Scientist: The target is a DUF222 domain-containing protein from Chloroflexota: MTVKERSQDLNMVVEIVREHLFAHLDDSDLCKDMCAVIAINLRRIHEDTEKSANAWDKRAYHSKADALRREMSWALPMAQLAESLAYNARRFTAEDLDRLMDMLPDAYEMPKRPRFRNVEVMRGAAAAARQTLLRKR

The starting design is an antibody Fv, numbered sequentially along each chain: VH: EVKLVESGGGLGQPGGSLRLSCATSGFTFRKYEMNWARQPPGKALEWLGFIQDKAGGGTTEYSASVKGRFTISRDNSQGILYLQMNTLRAEDSATYYCARGLLSTLEYWGQGTSVTVSS VL: DVLMTQTPLSLPVSLGDQASISCRFSQSLLDDNGNNRLEWYLQKSGQSPKLLIYKGSNRFSGVPDRFSGSGSGTDFTLKISRVEAEDLGVYYCFQSMQVPYTFGGGTKLEIK

Modelled complex:
Amino acid sequence: MTVKERSQDLNMVVEIVREHLFAHLDDSDLCKDMCAVIAINLRRIHEDTEKSANAWDKRAYHSKADALRREMSWALPMAQLAESLAYNARRFTAEDLDRLMDMLPDAYEMPKRPRFRNVEVMRGAAAAARQTLLRKR
Amino acid sequence: EVKLVESGGGLGQPGGSLRLSCATSGFTFRKYEMNWARQPPGKALEWLGFIQDKAGGGTTEYSASVKGRFTISRDNSQGILYLQMNTLRAEDSATYYCARGLLSTLEYWGQGTSVTVSS
Amino acid sequence: DVLMTQTPLSLPVSLGDQASISCRFSQSLLDDNGNNRLEWYLQKSGQSPKLLIYKGSNRFSGVPDRFSGSGSGTDFTLKISRVEAEDLGVYYCFQSMQVPYTFGGGTKLEIK
């Protein structure tokens, strides 16, 4: 994953959390699908971070590896929260959005250009992701 | 539980100053846009301005009626929003409300604090 | 500046009636994200305002389903399907498409 691809994945997460979840809070199923998209992107970012940090460790650049892990240490916990919200049995609520907002680092402001013209493209994402997880087990 | 409590209202003099505070709890304050609005007795609500969250750099915008006279600021460490009201006028007499904003939707409002500017 | 008109100023009703309140704007409130930057608030006598509907049509947490918001762009409507005593008060629309943000003049929902 390139630096540009990671930045694009982060921008998608930031846009969903800062804009689309609130704008569609009355549609719990769509909010859960959005949470699945958040989780997928953040797990990809976490895996890429670990690959990059491990490559630095193998080259004996341990300070650089440690700095990268610290910078991105929020991604996996936030992915885990998003997964729990996507797949639990209760409605997505304003309090759940507040929890996601709390985990998003302050450095990430709303992107200037939206990536989602129609949030309905995310509908069904939770179901699709769950089917993938069941096959892997 | 989200809570907002305004304080610092009271009697002011024309040309004088007052400082209002909005104490917050139940949410991570630095993550949210904060707004001030007011309502003169028997009149409609009036938006006064906002201050952006930490990610937005804490930038401010104001209504024309208060721009240049009022200043919005925030203490993210203590979770307190402020309104510095300078050059007070009789038309500033109102109940003042703080509100937590998300995309400028004013989600949660305080109970209000009353300001009276004697003529 | 966005010009806005909220109508009616006073809306006398009987309990159980349907009520309808309108806000119209000189410019579209539809933003680049596909959201209408329009809210509805209720202020009951002696209370602070409460959010009812945001982004044109979304009910905020705890708002009964007898409240609905509709419209897009320049014309917006708040409907109450069966007015209850707890619904009485002053309703405000609010636009956040363009600074300065503005409230409508209010609609007083009151008993005939």

How does it sit?

Colleague: Nothing here is synthesized or tested; structures and binding effects are all predictions. Heavy CDR-H3 and light Tyr54 gather around target Phe22. Heavy Thr28, Arg30, Lys31, Tyr32, Lys54 and Arg100 meet an acidic stretch of the target: Asp98, Asp102 and Asp106. Light CDR-L1 faces target Glu19. This design is our first parent sequence.

Scientist: Do heavy T28D and K54L impair binding?

Colleague: Yes, predicted binding is severely impaired, with no reliable pose. Heavy Thr28 hydrogen-bonds to target Asp102, which an aspartate could repel, and leucine cannot keep heavy Lys54's salt bridge to target Asp106. This trial can't apportion the blame.

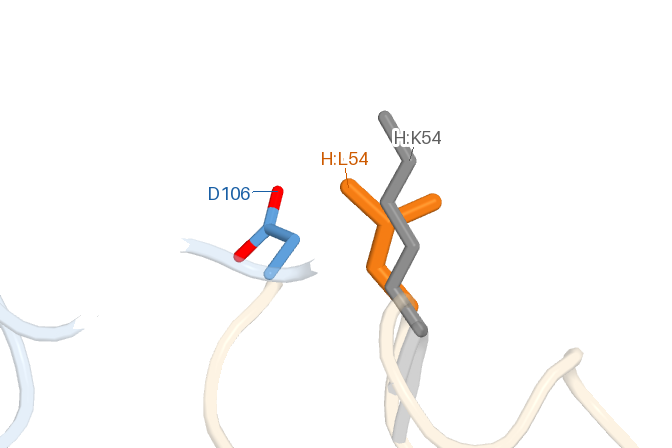
Heavy K54L overlaid on the parent pose by target Asp106, with the old side chain gray, the new orange and the target blue. Each close-up shows one of several predicted models, with close polar atoms joined by dashes; some don't hold up in repeat predictions, and the text doesn't count them.

Scientist: Should heavy Y32R with light D31Y be avoided?

Colleague: Yes, predicted binding drops and the pose becomes uncertain. Removing light Asp31's charge near target Glu19 looks helpful, but arginine may not reproduce heavy Tyr32's hydrogen bond to target Asp98.

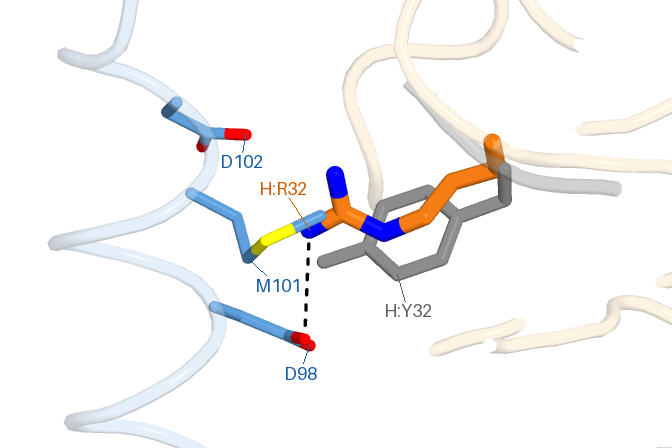
Heavy Y32R near target Asp98, Met101 and Asp102.

Scientist: Would ordering heavy L103P with Y108Q give me a better binder?

Colleague: No, a much worse one is predicted, without a dependable pose. Heavy Leu103 rests against target Glu19 and Phe22, and proline could distort its loop. Heavy Tyr108 has no consistent target contact, so any effect there is probably indirect.

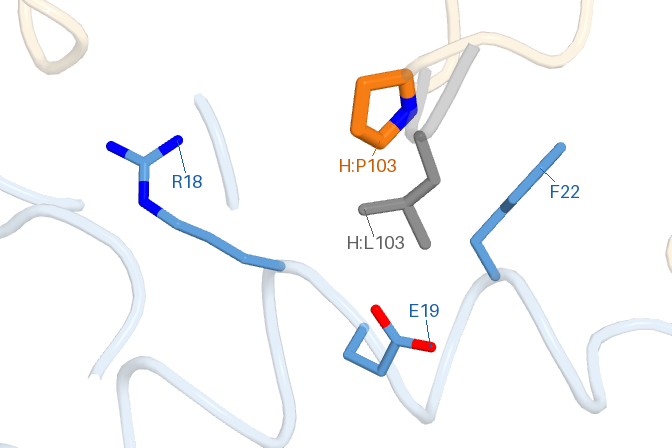
Heavy L103P overlaid on the parent pose by target Arg18, Glu19 and Phe22.

Scientist: Can you tell me whether heavy T28V and Y32I damage the interface?

Colleague: Yes, predicted binding suffers badly, and no convincing pose emerges. Both edits remove hydroxyls, so the hydrogen bonds to target Asp102 and Asp98 cannot form.

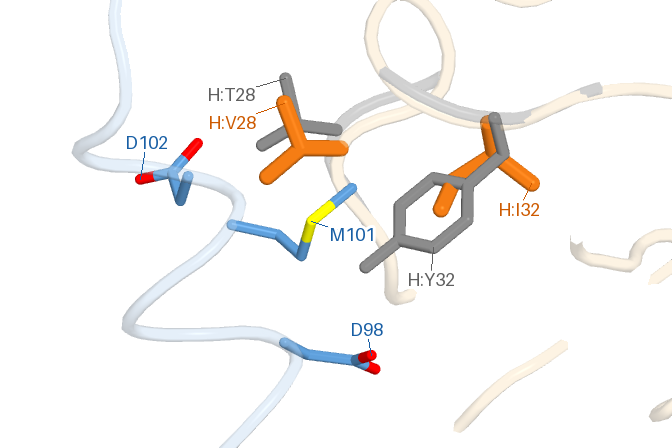
Heavy T28V and Y32I overlaid on the parent pose by target Asp98, Met101 and Asp102.

Scientist: How would you describe the impact of heavy L102Y with light R59S?

Colleague: Negligible, by prediction, so the parent sequence stays. Like the leucine, heavy Tyr102 contacts target Phe22; it also reaches Leu97 and Met101 and hydrogen-bonds to Val17's backbone, with no net gain for the pair. Light position 59 only grazes target Asp26 either way.

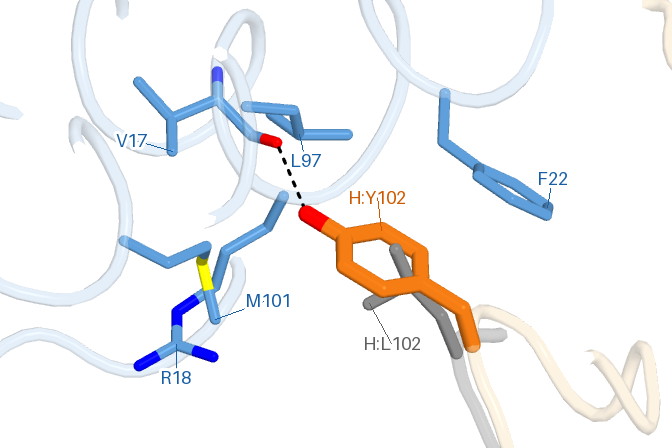
Heavy L102Y among target Val17, Arg18, Phe22, Leu97 and Met101.

Scientist: Do light N33L and N58V impair binding?

Colleague: No, they improve predicted binding, and this becomes the parent sequence. Light Leu33 keeps asparagine's contacts with target Glu19 and Pro114 and adds His20. Light Val58 trades a hydrogen bond to target Ala23's backbone for packing against Asp26. Target Glu19 loses its hydrogen bond from light Asn35, but also its unfavorable closeness to light Asp31. Better packing and less repulsion may both contribute.

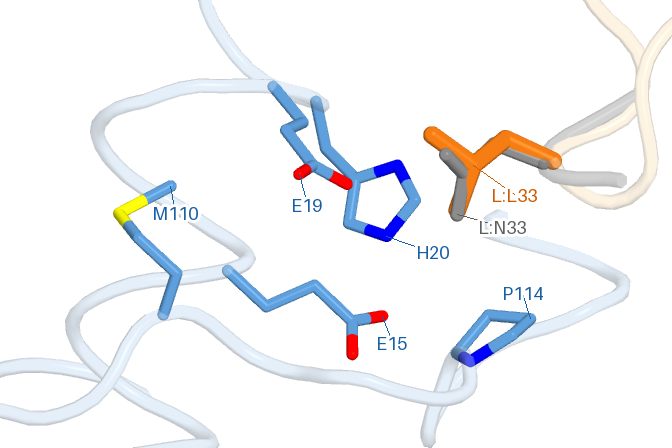
Light N33L near target Glu19, His20 and Pro114.

Scientist: Should heavy R100H with L102G be avoided?

Colleague: Yes, predicted binding falls steeply, with no trustworthy pose. Histidine, short and mostly neutral, is a poor substitute in heavy Arg100's salt bridge to target Asp98, and glycine has no side chain to cover target Phe22.

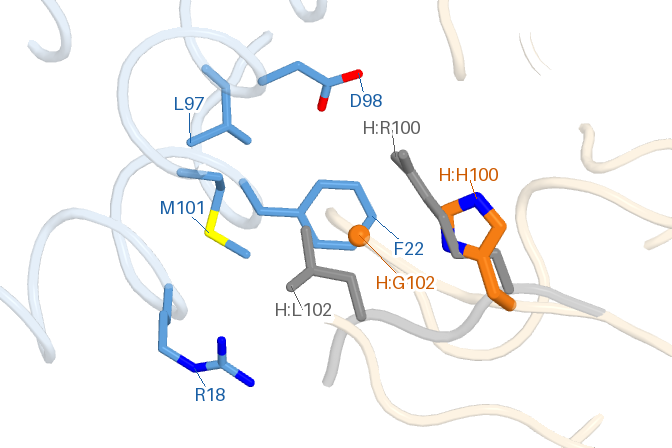
Heavy R100H and L102G overlaid on the parent pose by target Phe22, Asp98 and Met101.

Scientist: Would ordering heavy E107Q with light N35K give me a better binder?

Colleague: Yes, a better one is predicted, and it becomes the parent sequence. Heavy Gln107 lies against target Phe22 as glutamate did, while light Lys35 packs against target Ala23, which asparagine only brushed. Both edits make the binder more positive, which may suit this acidic surface.

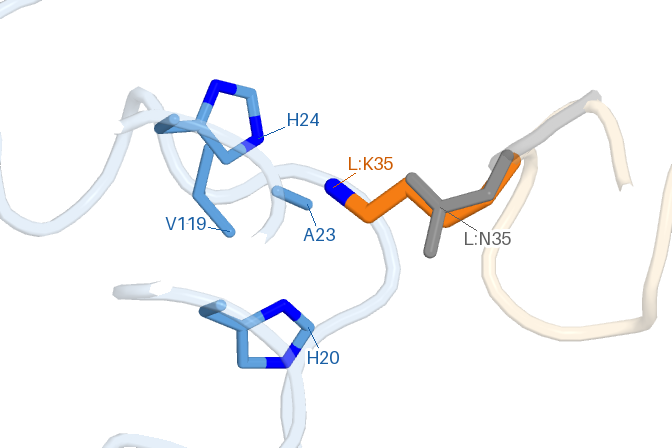
Light N35K near target His20, Ala23 and His24.

Scientist: Can you tell me whether heavy Q107V and light D32F damage the interface?

Colleague: Yes, predicted binding suffers greatly. Heavy Val107 still touches target Phe22. Light Phe32 leans on target Pro114, giving up Asp32's backbone hydrogen bond to target Arg117, and light Lys35 leaves target Ala23. New contacts elsewhere apparently don't compensate.

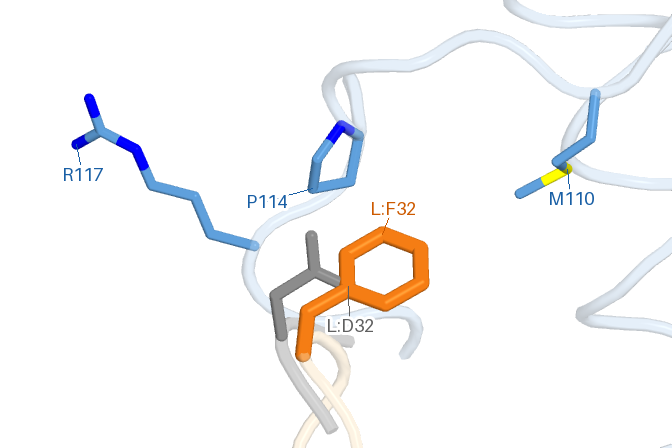
Light D32F near target Met110, Pro114 and Arg117.

Scientist: What is the impact of heavy D53N with L102K?

Colleague: Strongly negative, by prediction. Heavy Asn53 loses aspartate's salt bridge to target Arg18. Heavy Lys102 keeps target Phe22 but loses Met101, which leucine now reaches, and brings charge to a hydrophobic patch. The pose shifts, and either edit could be responsible.

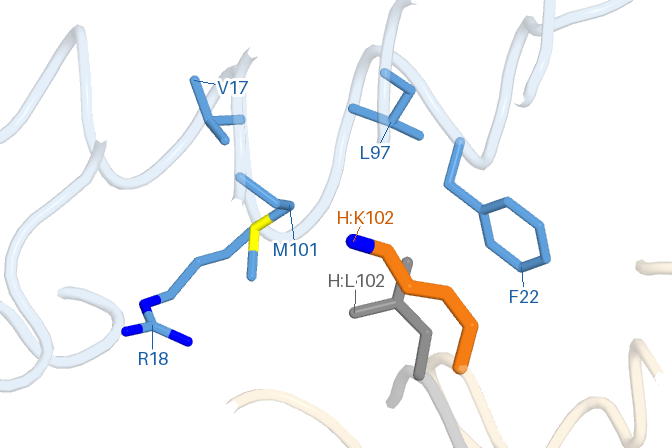
Heavy L102K near target Arg18, Phe22 and Met101.

Scientist: Do heavy K31E and light Y54Q impair binding?

Colleague: Yes, predicted binding is heavily impaired, and no clear pose remains. Heavy Lys31 bonds to target Asp106 and Leu104's backbone, where glutamate would probably be repelled. Light Tyr54 both packs against target Phe22 and hydrogen-bonds to its backbone, and glutamine lacks that ring.

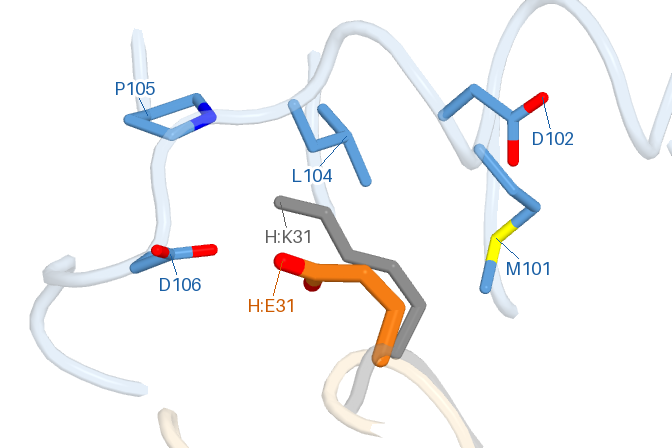
Heavy K31E overlaid on the parent pose by target Asp102, Leu104 and Asp106.

Scientist: Should light D32S with L33N be avoided?

Colleague: Not necessarily; the pair is predicted to be neutral, and the parent sequence stays. Light Ser32 loses the bond to target Arg117, while light Asn33 swaps leucine's packing for a hydrogen bond to target Glu19. Heavy Asp53's salt bridge also goes as heavy Lys31 gains contacts, so neither lost bond seems indispensable.

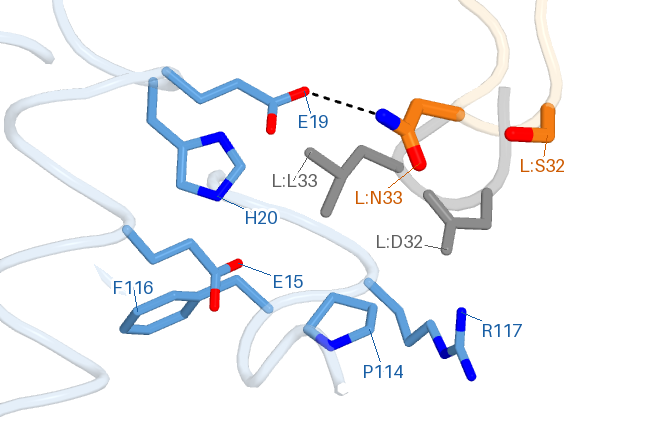
Light D32S and L33N near target Glu19, Pro114 and Arg117.

Scientist: Would ordering heavy K54L with T105V give me a better binder?

Colleague: Yes, the prediction is a better binder, now the parent sequence. Heavy Leu54 still lies against target Asp106 without the salt bridge, though heavy Arg30 and Lys31 keep theirs. Heavy Val105 contacts target Phe22 as threonine did, with a methyl replacing the hydroxyl, which may suit the ring. Since K54L is tolerated here, T28D looks the likelier culprit in the first trial.

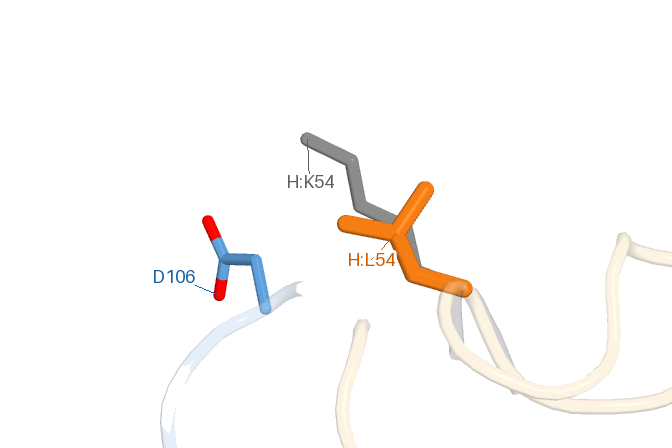
Heavy K54L beside target Asp106.

Scientist: Can you tell me whether heavy R100K and light K35Q damage the interface?

Colleague: Yes, predicted binding suffers. Heavy Lys100 preserves the salt bridge to target Asp98. Light Lys35 now hydrogen-bonds to target His24, whereas glutamine only skims the target. That is the visible loss, though R100K may contribute.

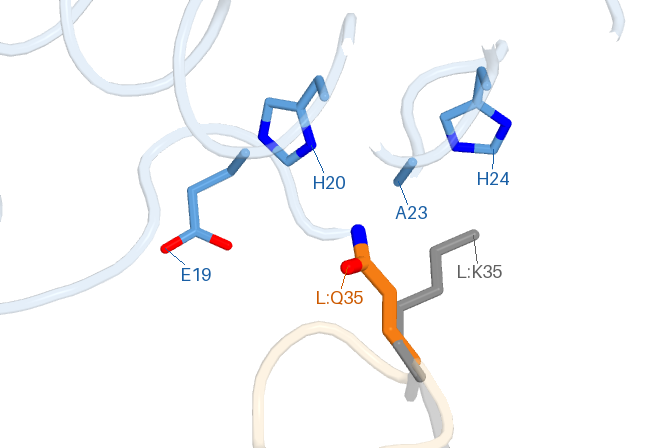
Light K35Q near target Glu19, His20, Ala23 and His24.

Scientist: How would you describe the impact of heavy V105F with light K35R?

Colleague: Negative, in the predictions. Heavy Phe105 still meets target Phe22. Light Arg35 exchanges target His24 for bonds to Glu19 and His20, and light Leu33 loses its packing on those same two residues. Arginine may crowd its neighbor, or phenylalanine may be too bulky.

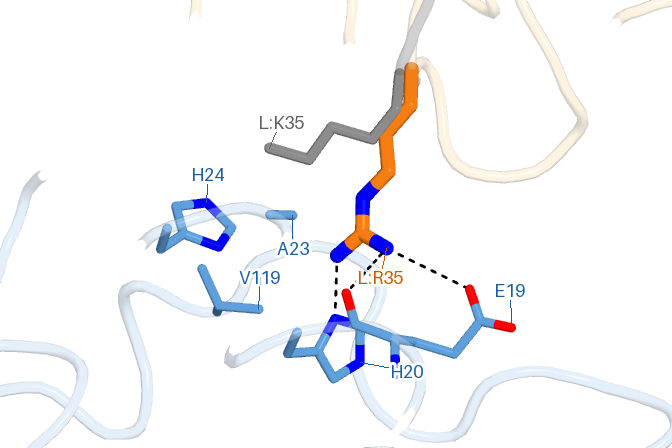
Light K35R near target Glu19, His20 and His24.

Scientist: Do heavy L103F and Q107G impair binding?

Colleague: Yes, predicted binding is greatly impaired. Heavy Phe103 keeps leucine's contact with target Glu19, but heavy Gly107 loses glutamine's contact with target Phe22 and may loosen the loop.

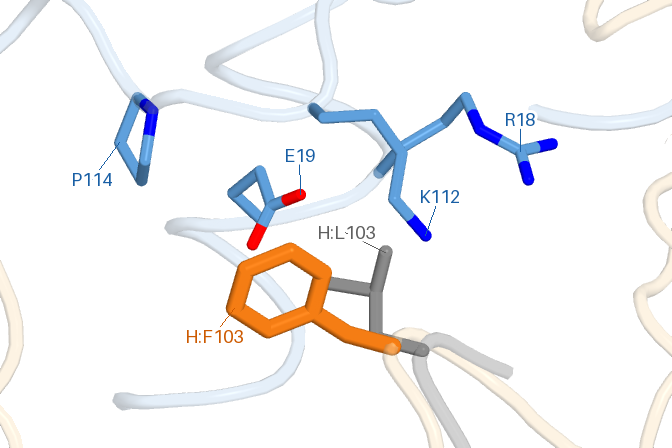
Heavy L103F near target Arg18, Glu19 and Pro114.

Scientist: Should heavy Q107V with light V58N be avoided?

Colleague: Yes, predicted binding drops sharply. Light Asn58 hardly reaches target Asp26, where valine packed, and light Lys35 loses target His24. Heavy Val107 still touches target Phe22. Both trials containing it fare badly, which casts suspicion on it, though its own contacts don't explain why.

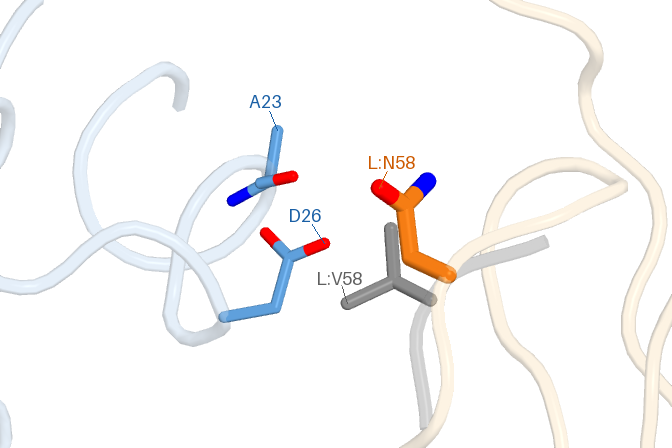
Light V58N near target Ala23 and Asp26.

Scientist: Which design is best overall?

Colleague: The one carrying heavy K54L, T105V and E107Q with light N33L, N35K and N58V: VH: EVKLVESGGGLGQPGGSLRLSCATSGFTFRKYEMNWARQPPGKALEWLGFIQDLAGGGTTEYSASVKGRFTISRDNSQGILYLQMNTLRAEDSATYYCARGLLSVLQYWGQGTSVTVSS VL: DVLMTQTPLSLPVSLGDQASISCRFSQSLLDDLGKNRLEWYLQKSGQSPKLLIYKGSVRFSGVPDRFSGSGSGTDFTLKISRVEAEDLGVYYCFQSMQVPYTFGGGTKLEIK

It is predicted to bind far better than the start, with a confidently modelled interface.

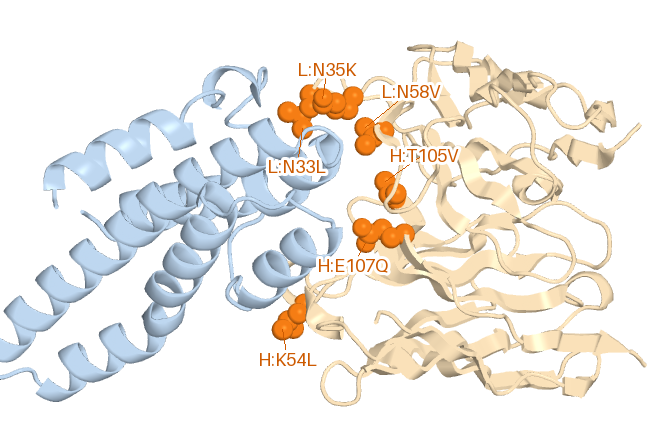
The final complex, target pale blue and binder pale orange, with changed side chains as orange spheres.

Scientist: So what does this target want?

Colleague: The predictions favor surrounding target Phe22 with uncharged side chains: heavy Leu102, Val105 and Gln107, and light Tyr54. The target's Asp98, Asp102 and Asp106 suit hydroxyls at heavy 28 and 32 and positive charges at heavy 30, 31 and 100, while heavy 54 can be leucine. Heavy Asp53 pairs with target Arg18, and heavy Leu103 covers Glu19. On the light chain, they favor lysine at 35 for target His24 and valine at 58 for Asp26, with leucine or asparagine at 33.

They disfavor designs that put acids against the acidic stretch, strip those hydroxyls, or bring glycine, proline or a charge to the CDR-H3 residues around target Phe22. Since every edit comes paired, these single-position preferences remain inferences.